# Side-chain swaps in a minibinder against a bacterial serine/threonine phosphatase

The starting design is a 77-residue minibinder that rests its first and third helices against serine/threonine protein phosphatase 1 from the Bacteroidota/Chlorobiota group.

Target sequence: MKALIEELSPFYDRTFVFVGDYIDRGPDSRGVVDFLLEFREKVNCIFLRGNHEQMMLDALGGGDRQLWLMNGGRTTIHSYDHDGQQVEFPKEHMQFYRDTILYYDTEDYFFVHAGISPAKTIKESLKDKNEMQDFLWIRSHLKAIEKPWEKTVVFGHTPRPQPIRKTKMIGIDTGCVYNRNGYRKLTAVKLPEEEFIVQPRVD

Starting binder: PDYREDGRYYRKQLRRLARRIRSSRDEELKADLRLKRRNLRHAYGVFQRARGTEAEDDALSDLLGAFAAALPVLARP

Structure prediction before any mutation:
């Protein structure tokens, strides 16, 4: 993450939109959030909520812990302290997670973690409170040929070896934390240019 | 990864759904829960068939989404 952001230093006068999943899948969830908290002091940042942040918030709020813990939550706990002590998240980190938003709607682009239903307009999806599941989890939109969306939807969540660029669709998840061949990349897109910047994972 | 032959968690969630369906007097909620149960069963079957193949990661993600949809969305008043 740091290497890609440093490469983008000529563009720090722009807004940076982060599409979620800051935790669970990498070895240092705490370090990622520490960096983002510092970075947002010098650059305008929008932090979207990913499915992993929602699973953690549900677990910490008294909901099901097994789903989160089974899917990378133990790694996040380890990054904060796991040596038989109760895990206490710093106040700033808990506030960071709570302040993440489900979507960021602009004139030309709609930003969301996973995507939106290909059967509805963006306007219709925003009015349907049951659509939060799609914002965090949908993958079926990737196969849709026709989409009634009013603007281009920008998302992550579904790892692919290459970024996605299709009609009204930009996908930037290139599997940074995956050890599979063709993955292991972190991708940014510059808008409105629609130019992808891909950084191989730096260990 | 730690999705341990997890017929246990899957069966637990099916039992929870069955109890909620039987105890609910709200027909819209019952219909929604039956849809979530159908989707969960489907995703589980797809994942089981995808294990050890290149489709496994996509199938697992769909299964996790189906589990998340089946959990109660609750803040208690």
């Amino acid at each position: 993450m740091k290497a890609l952001i440093e490469e983008l230093s000529p563009f720090y006068d722009r807004t940076f939109v982060f599409v979620g999943d800051y935790i669970d899948r990498g070895p240092d969830s705490r370090g990622v959030v520490d960096f983002l908290l510092e970075f947002r002091e010098k650059v305008n940042c929008i932090f979207l909520r990913g499915n992993h942040e929602q699973m953690m918030l549900d677990a910490l709020g008294g909901g099901d812990r097994q789903l989160w813990l089974m899917n990378g939550g133990r790694t996040t706990i380890h990054s904060y302290d796991h040596d038989g002590q109760q895990v206490e998240f710093p106040k700033e980190h808990m506030q960071f997670y709570r302040d993440t938003i489900l979507y960021y709607d602009t004139e030309d682009y709609f930003f969301v973690h996973a995507g939106i239903s290909p059967a509805k307009t963006i306007k219709e999806s925003l009015k349907d409170k049951n659509e939060m599941q799609d914002f965090l989890w949908i993958r079926s939109h990737l196969k849709a040929i026709e989409k009634p969306w009013e603007k281009t939807v920008v998302f992550g969540h579904t790892p692919r070896p290459q970024p996605i660029r299709k009609t009204k669709m930009i996908g930037i998840d290139t599997g940074c934390v995956y050890n599979r061949n063709g993955y292991r990349k972190l991708t940014a897109v510059k808008l409105p240019e629609e130019e992808f910047i891909v950084q191989p994972r730096v260990d | 990864p730690d999705y341990r032959e997890d017929g246990r968690y899957y069966r637990k969630q099916l039992r929870r759904l069955a109890r909620r369906i039987r105890s609910s007097r709200d027909e819209e909620l019952k219909a929604d829960l039956r849809l979530k149960r159908r989707n969960l069963r489907h995703a589980y079957g797809v994942f089981q068939r995808a294990r050890g193949t290149e489709a496994e990661d996509d199938a697992l993600s769909d299964l996790l989404g189906a589990f998340a949809a089946a959990l109660p969305v609750l803040a208690r008043p």

Helix 3 supplies most of the interface. Binder D57 forms a salt bridge with target R180, while binder D58, S61 and D62 gather around target R139. Further along, binder L64, F67 and A68 cover a largely hydrophobic patch made of target L67, N71 and W137. Binder G65 and A69 meet target Q133, and binder L71 leans on target D64. From helix 1, Y9 hydrogen-bonds to target D64 and lies against target D64, Q66 and M70.

All structures and outcomes here are computed, with effects judged by a prediction model's interface score and none confirmed by experiment. Each variant is compared with the parent, meaning the best design up to that point.

## Y to N at position 9

This swap is predicted to destabilize the complex. Asparagine can hydrogen-bond, but it is probably too short to replace a ring spanning target D64, Q66 and M70. The variant has no reliable pose to check this against.

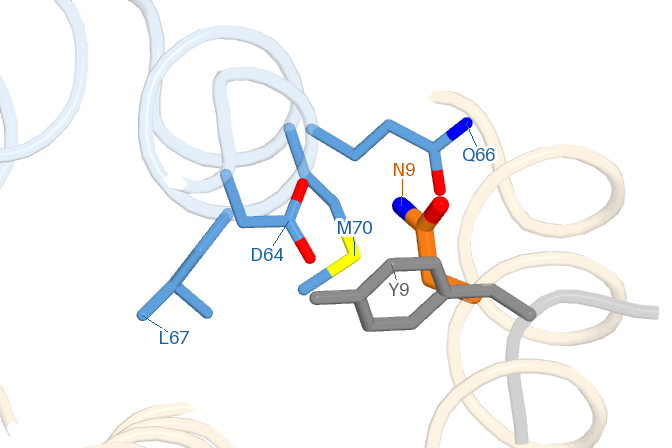
Y to N at position 9, with the old side chain gray, the new one orange, and target D64, Q66, L67 and M70 blue. Here and below, any dashes link polar atoms that lie close in one sampled model; the discussion ignores those that don't recur across predictions.

## Y to V at position 9

Valine is inferior by the score. Its placement is uncertain, but a small branched side chain offers neither tyrosine's broad face nor a hydroxyl for target D64.

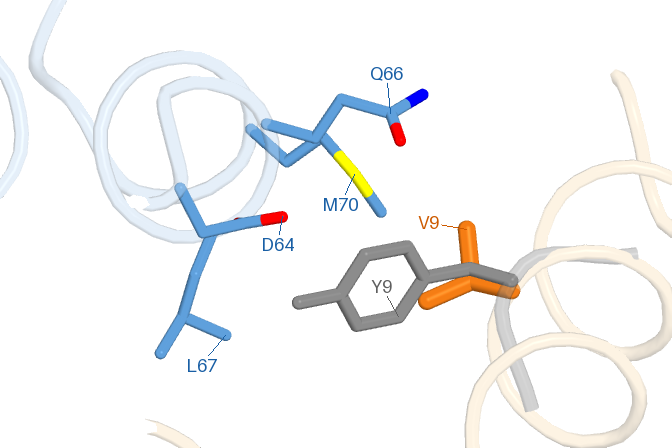
Y to V at position 9, with the variant laid onto the parent's pose beside target D64, Q66, L67 and M70.

## K to R at position 12

The score stays about level. On helix 1, lysine only grazes target Q66, whereas arginine hydrogen-bonds to it. That bond may do little more than replace one with water, and the parent keeps K12.

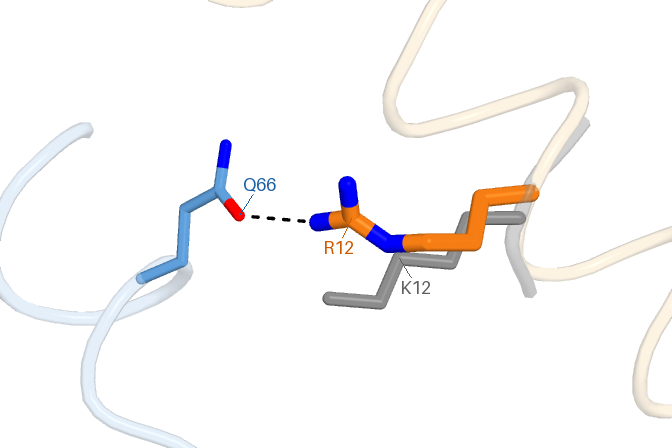
K to R at position 12, beside target Q66.

## D to V at position 2

This variant roughly ties with the parent and is not kept. Binder D2 sits in a loop with no lasting target contact. Valine brushes target M70, and binder Y3 gains a backbone-to-backbone hydrogen bond with the same residue, without evident benefit.

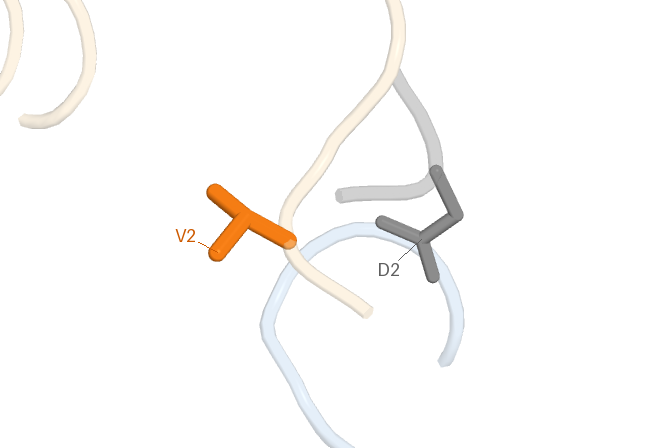
D to V at position 2, with the old binder laid onto the new pose and no target residue near enough to draw.

## A to K at position 69

Predicted stability is essentially unchanged. Lysine keeps alanine's contact with target Q133 and adds a salt bridge to target D134. The cost of ordering a flexible side chain may offset the pairing, and A69 stays.

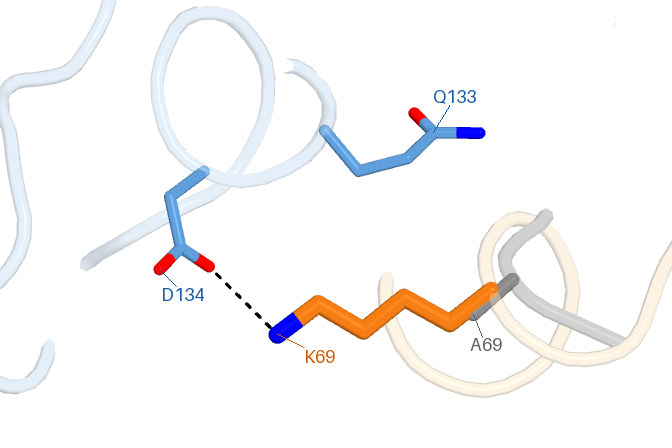
A to K at position 69, with target Q133 and D134.

## Y to M at position 9

Methionine is predicted to destabilize the complex. No dependable pose emerges, but the result suggests that hydrophobic length alone cannot replace tyrosine's ring and its hydrogen bond to target D64.

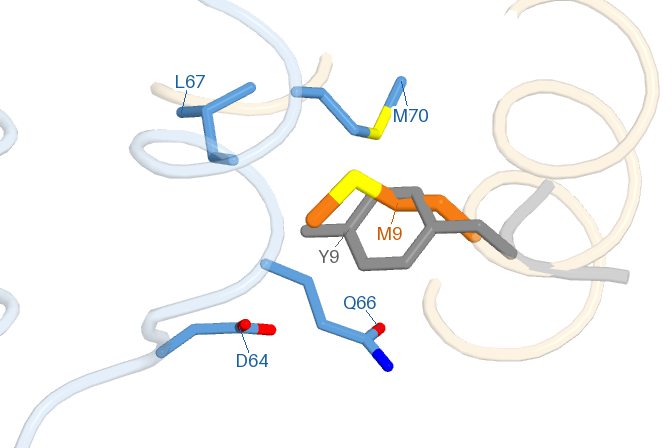
Y to M at position 9, near target D64, Q66, L67 and M70.

## D to L at position 2

Leucine makes little difference to the score. Where aspartate has no steady partner, it just reaches target M70, probably burying too little surface to matter.

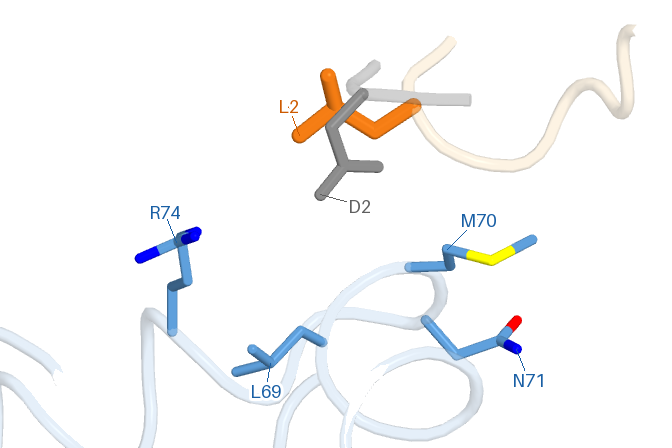
D to L at position 2, with target L69, M70, N71 and R74.

## D to I at position 2

The variant scores on a par with the parent. Neither aspartate nor isoleucine holds a contact with the target, which fits a loop position outside the working interface. D2 remains.

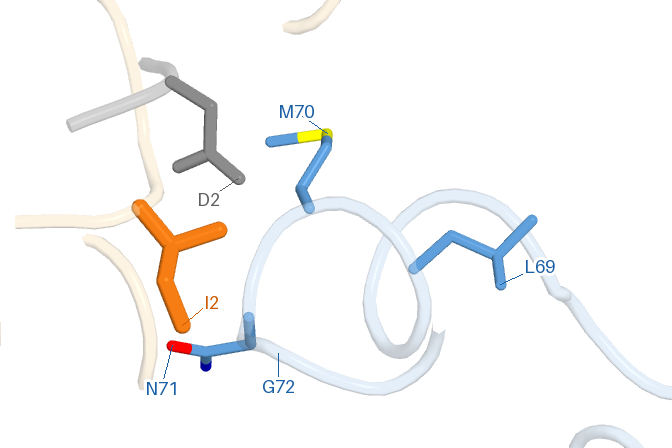
D to I at position 2, with the old binder laid onto the new pose near target L69, M70, N71 and G72.

## A to S at position 69

Serine is neutral by the score. Alanine's packing against target Q133 fades to a light touch, so this side-chain contact seems to contribute little. The parent is unchanged.

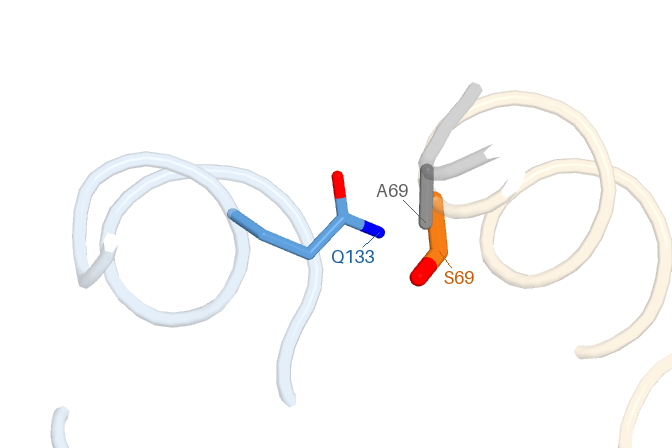
A to S at position 69, next to target Q133.

## Y to I at position 9

By the score, isoleucine is inferior, and Y9 stays. The binder cannot be placed with confidence. Like the other replacements, isoleucine lacks the hydroxyl-bearing ring that presumably lets tyrosine bond to target D64 while covering Q66 and M70.

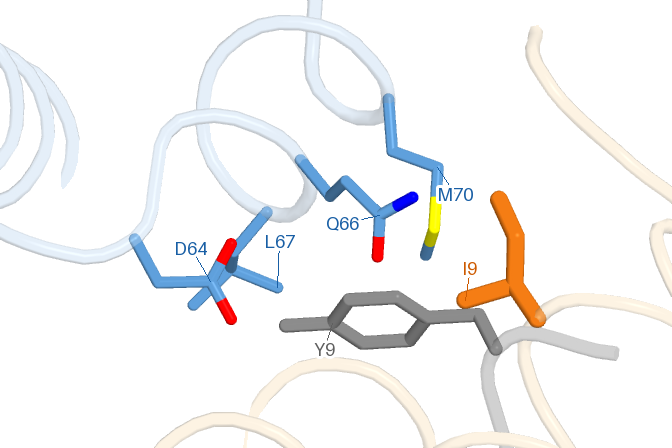
Y to I at position 9, among target D64, Q66, L67 and M70.

## L to Y at position 64

This swap is predicted to stabilize the complex greatly, and the variant becomes the parent. Tyrosine keeps leucine's contacts with target L67, N71 and W137 and extends to M70. A larger ring with a polar tip plausibly suits this mix of greasy and polar groups. On helix 1, binder E5 also gains packing against target M70 and a salt bridge to target R74, so some of the benefit may be indirect.

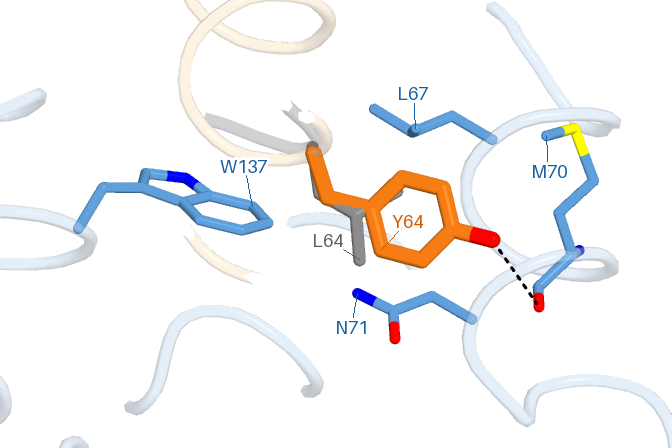
L to Y at position 64, against target L67, M70, N71 and W137.

## A to L at position 68

Leucine is far inferior to the parent by the score. Alanine sits directly against target W137, and the variant has no trustworthy pose. The likely reason is crowding, with the extra bulk keeping helix 3 from seating.

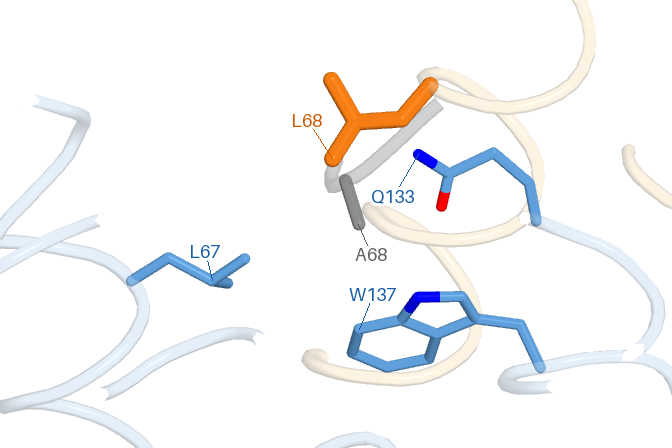
A to L at position 68, with target L67, Q133 and W137.

## D to I at position 6

The variant is far superior by the score, so I6 joins Y64 in the parent. Both side chains only skim target M70 from helix 1, while binder D58 gains a backbone hydrogen bond to target R139. The local contacts do not explain so large a gain. Removing a charge near methionine, or steadying the helix, may contribute.

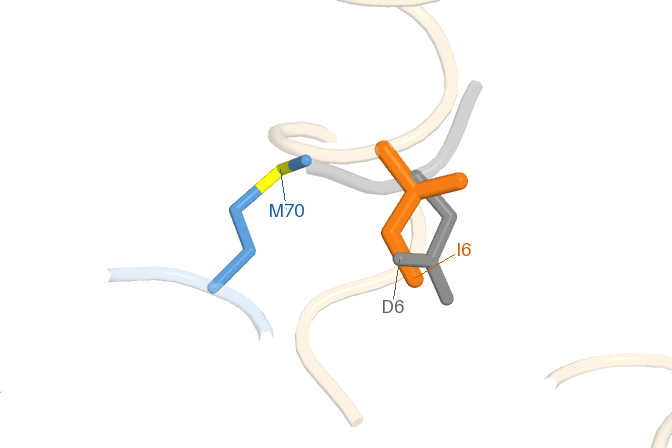
D to I at position 6, near target M70.

## D to W at position 62

Tryptophan is predicted to destabilize the complex and is dropped. In the parent, aspartate lies against target R139 and forms a salt bridge with it, whereas tryptophan hardly makes contact. Binder D58 also loses its packing on that arginine. A hydrogen bond gained there by binder S61 apparently cannot compensate.

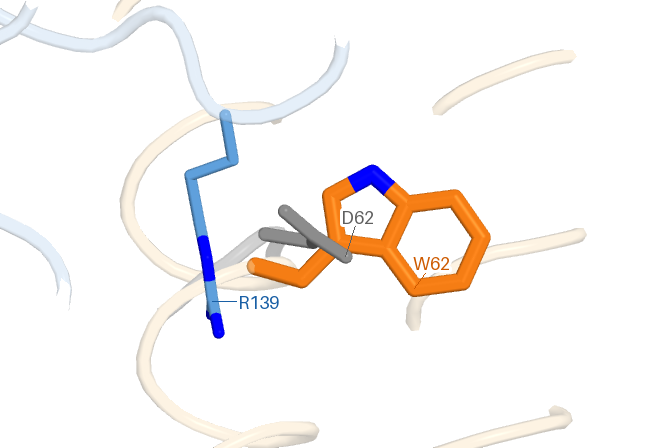
D to W at position 62, beside target R139.

## D to P at position 58

The score rates proline inferior, so D58 stays. The backbone hydrogen bond to target R139 survives, but the packing and salt bridge go, as does the bridge from binder D57 to target R180. Proline may also distort helix 3. New links from binder R16 to target D64 and from binder A75 to target Q54 do not appear to cover the loss.

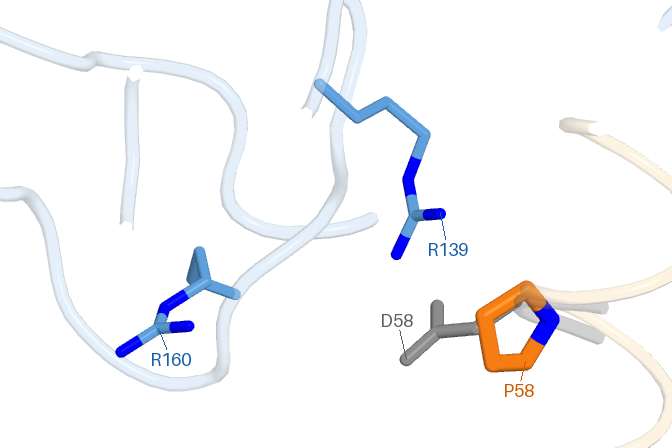
D to P at position 58, with target R139 and R160.

## L to S at position 71

This swap is predicted to destabilize the complex severely and is not carried forward. Leucine rests against target D64, while serine has no sustained target contact. Binder R16 gains a salt bridge to that aspartate, but nonpolar bulk at this end of helix 3 seems to matter much more.

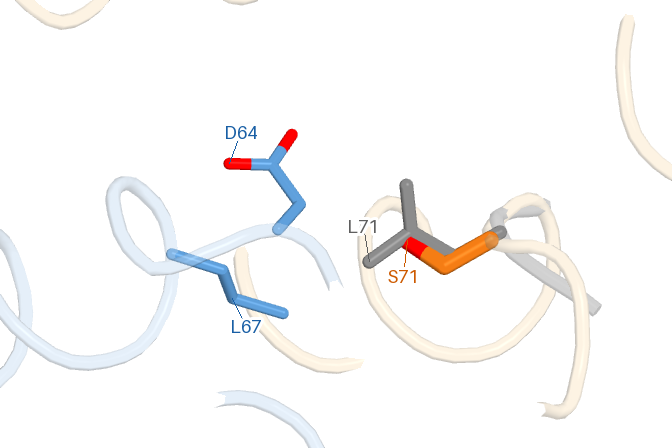
L to S at position 71, near target D64 and L67.

## F to M at position 67

Methionine leaves the score about where it is, and the parent keeps F67. Both side chains press against target L67, suggesting that hydrophobic contact is enough here without an aromatic ring.

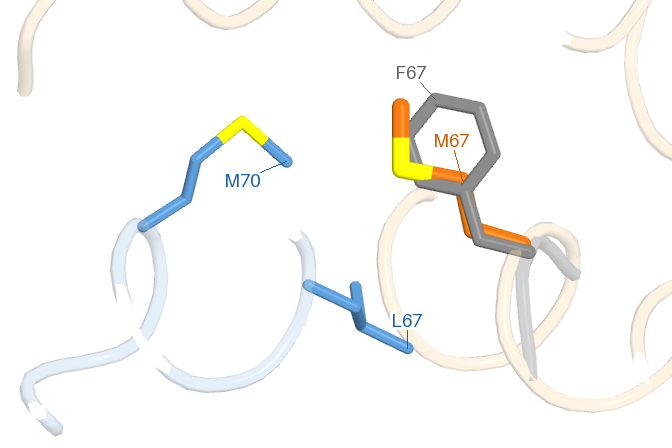
F to M at position 67, with target L67 and M70.

## The final design and what the target wants

The best design carries L to Y at position 64 and D to I at position 6, and is far superior to the start by the score.

Final binder: PDYREIGRYYRKQLRRLARRIRSSRDEELKADLRLKRRNLRHAYGVFQRARGTEAEDDALSDLYGAFAAALPVLARP

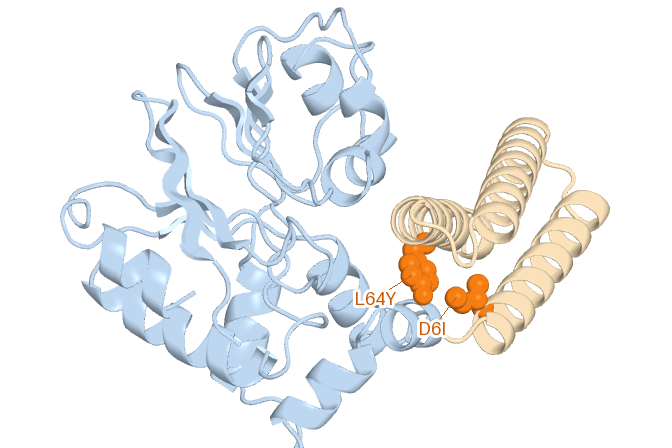
The whole final complex, with the target pale blue, the binder pale orange and the side chains that differ from the start as orange spheres.

This interface is confidently modelled. At its centre, the predictions favor tyrosine over leucine at binder position 64, where it covers target L67, M70, N71 and W137 and hydrogen-bonds to the M70 backbone. Nearby on the binder, they favor a small residue at 68, leucine's bulk at 71, and either phenylalanine or methionine at 67. Aspartates at 58 and 62 suit target R139, with binder D57 pairing with target R180.

On helix 1, the predictions favor tyrosine at 9 and isoleucine over aspartate at 6, with binder E5 reaching target M70 and R74. Binder positions 2, 12 and 69 are indifferent to the swaps tried, even those that add a polar contact. For predicted stability, avoid replacing Y9, crowding position 68, trading L71 for a small polar residue, or removing the acids that face target R139.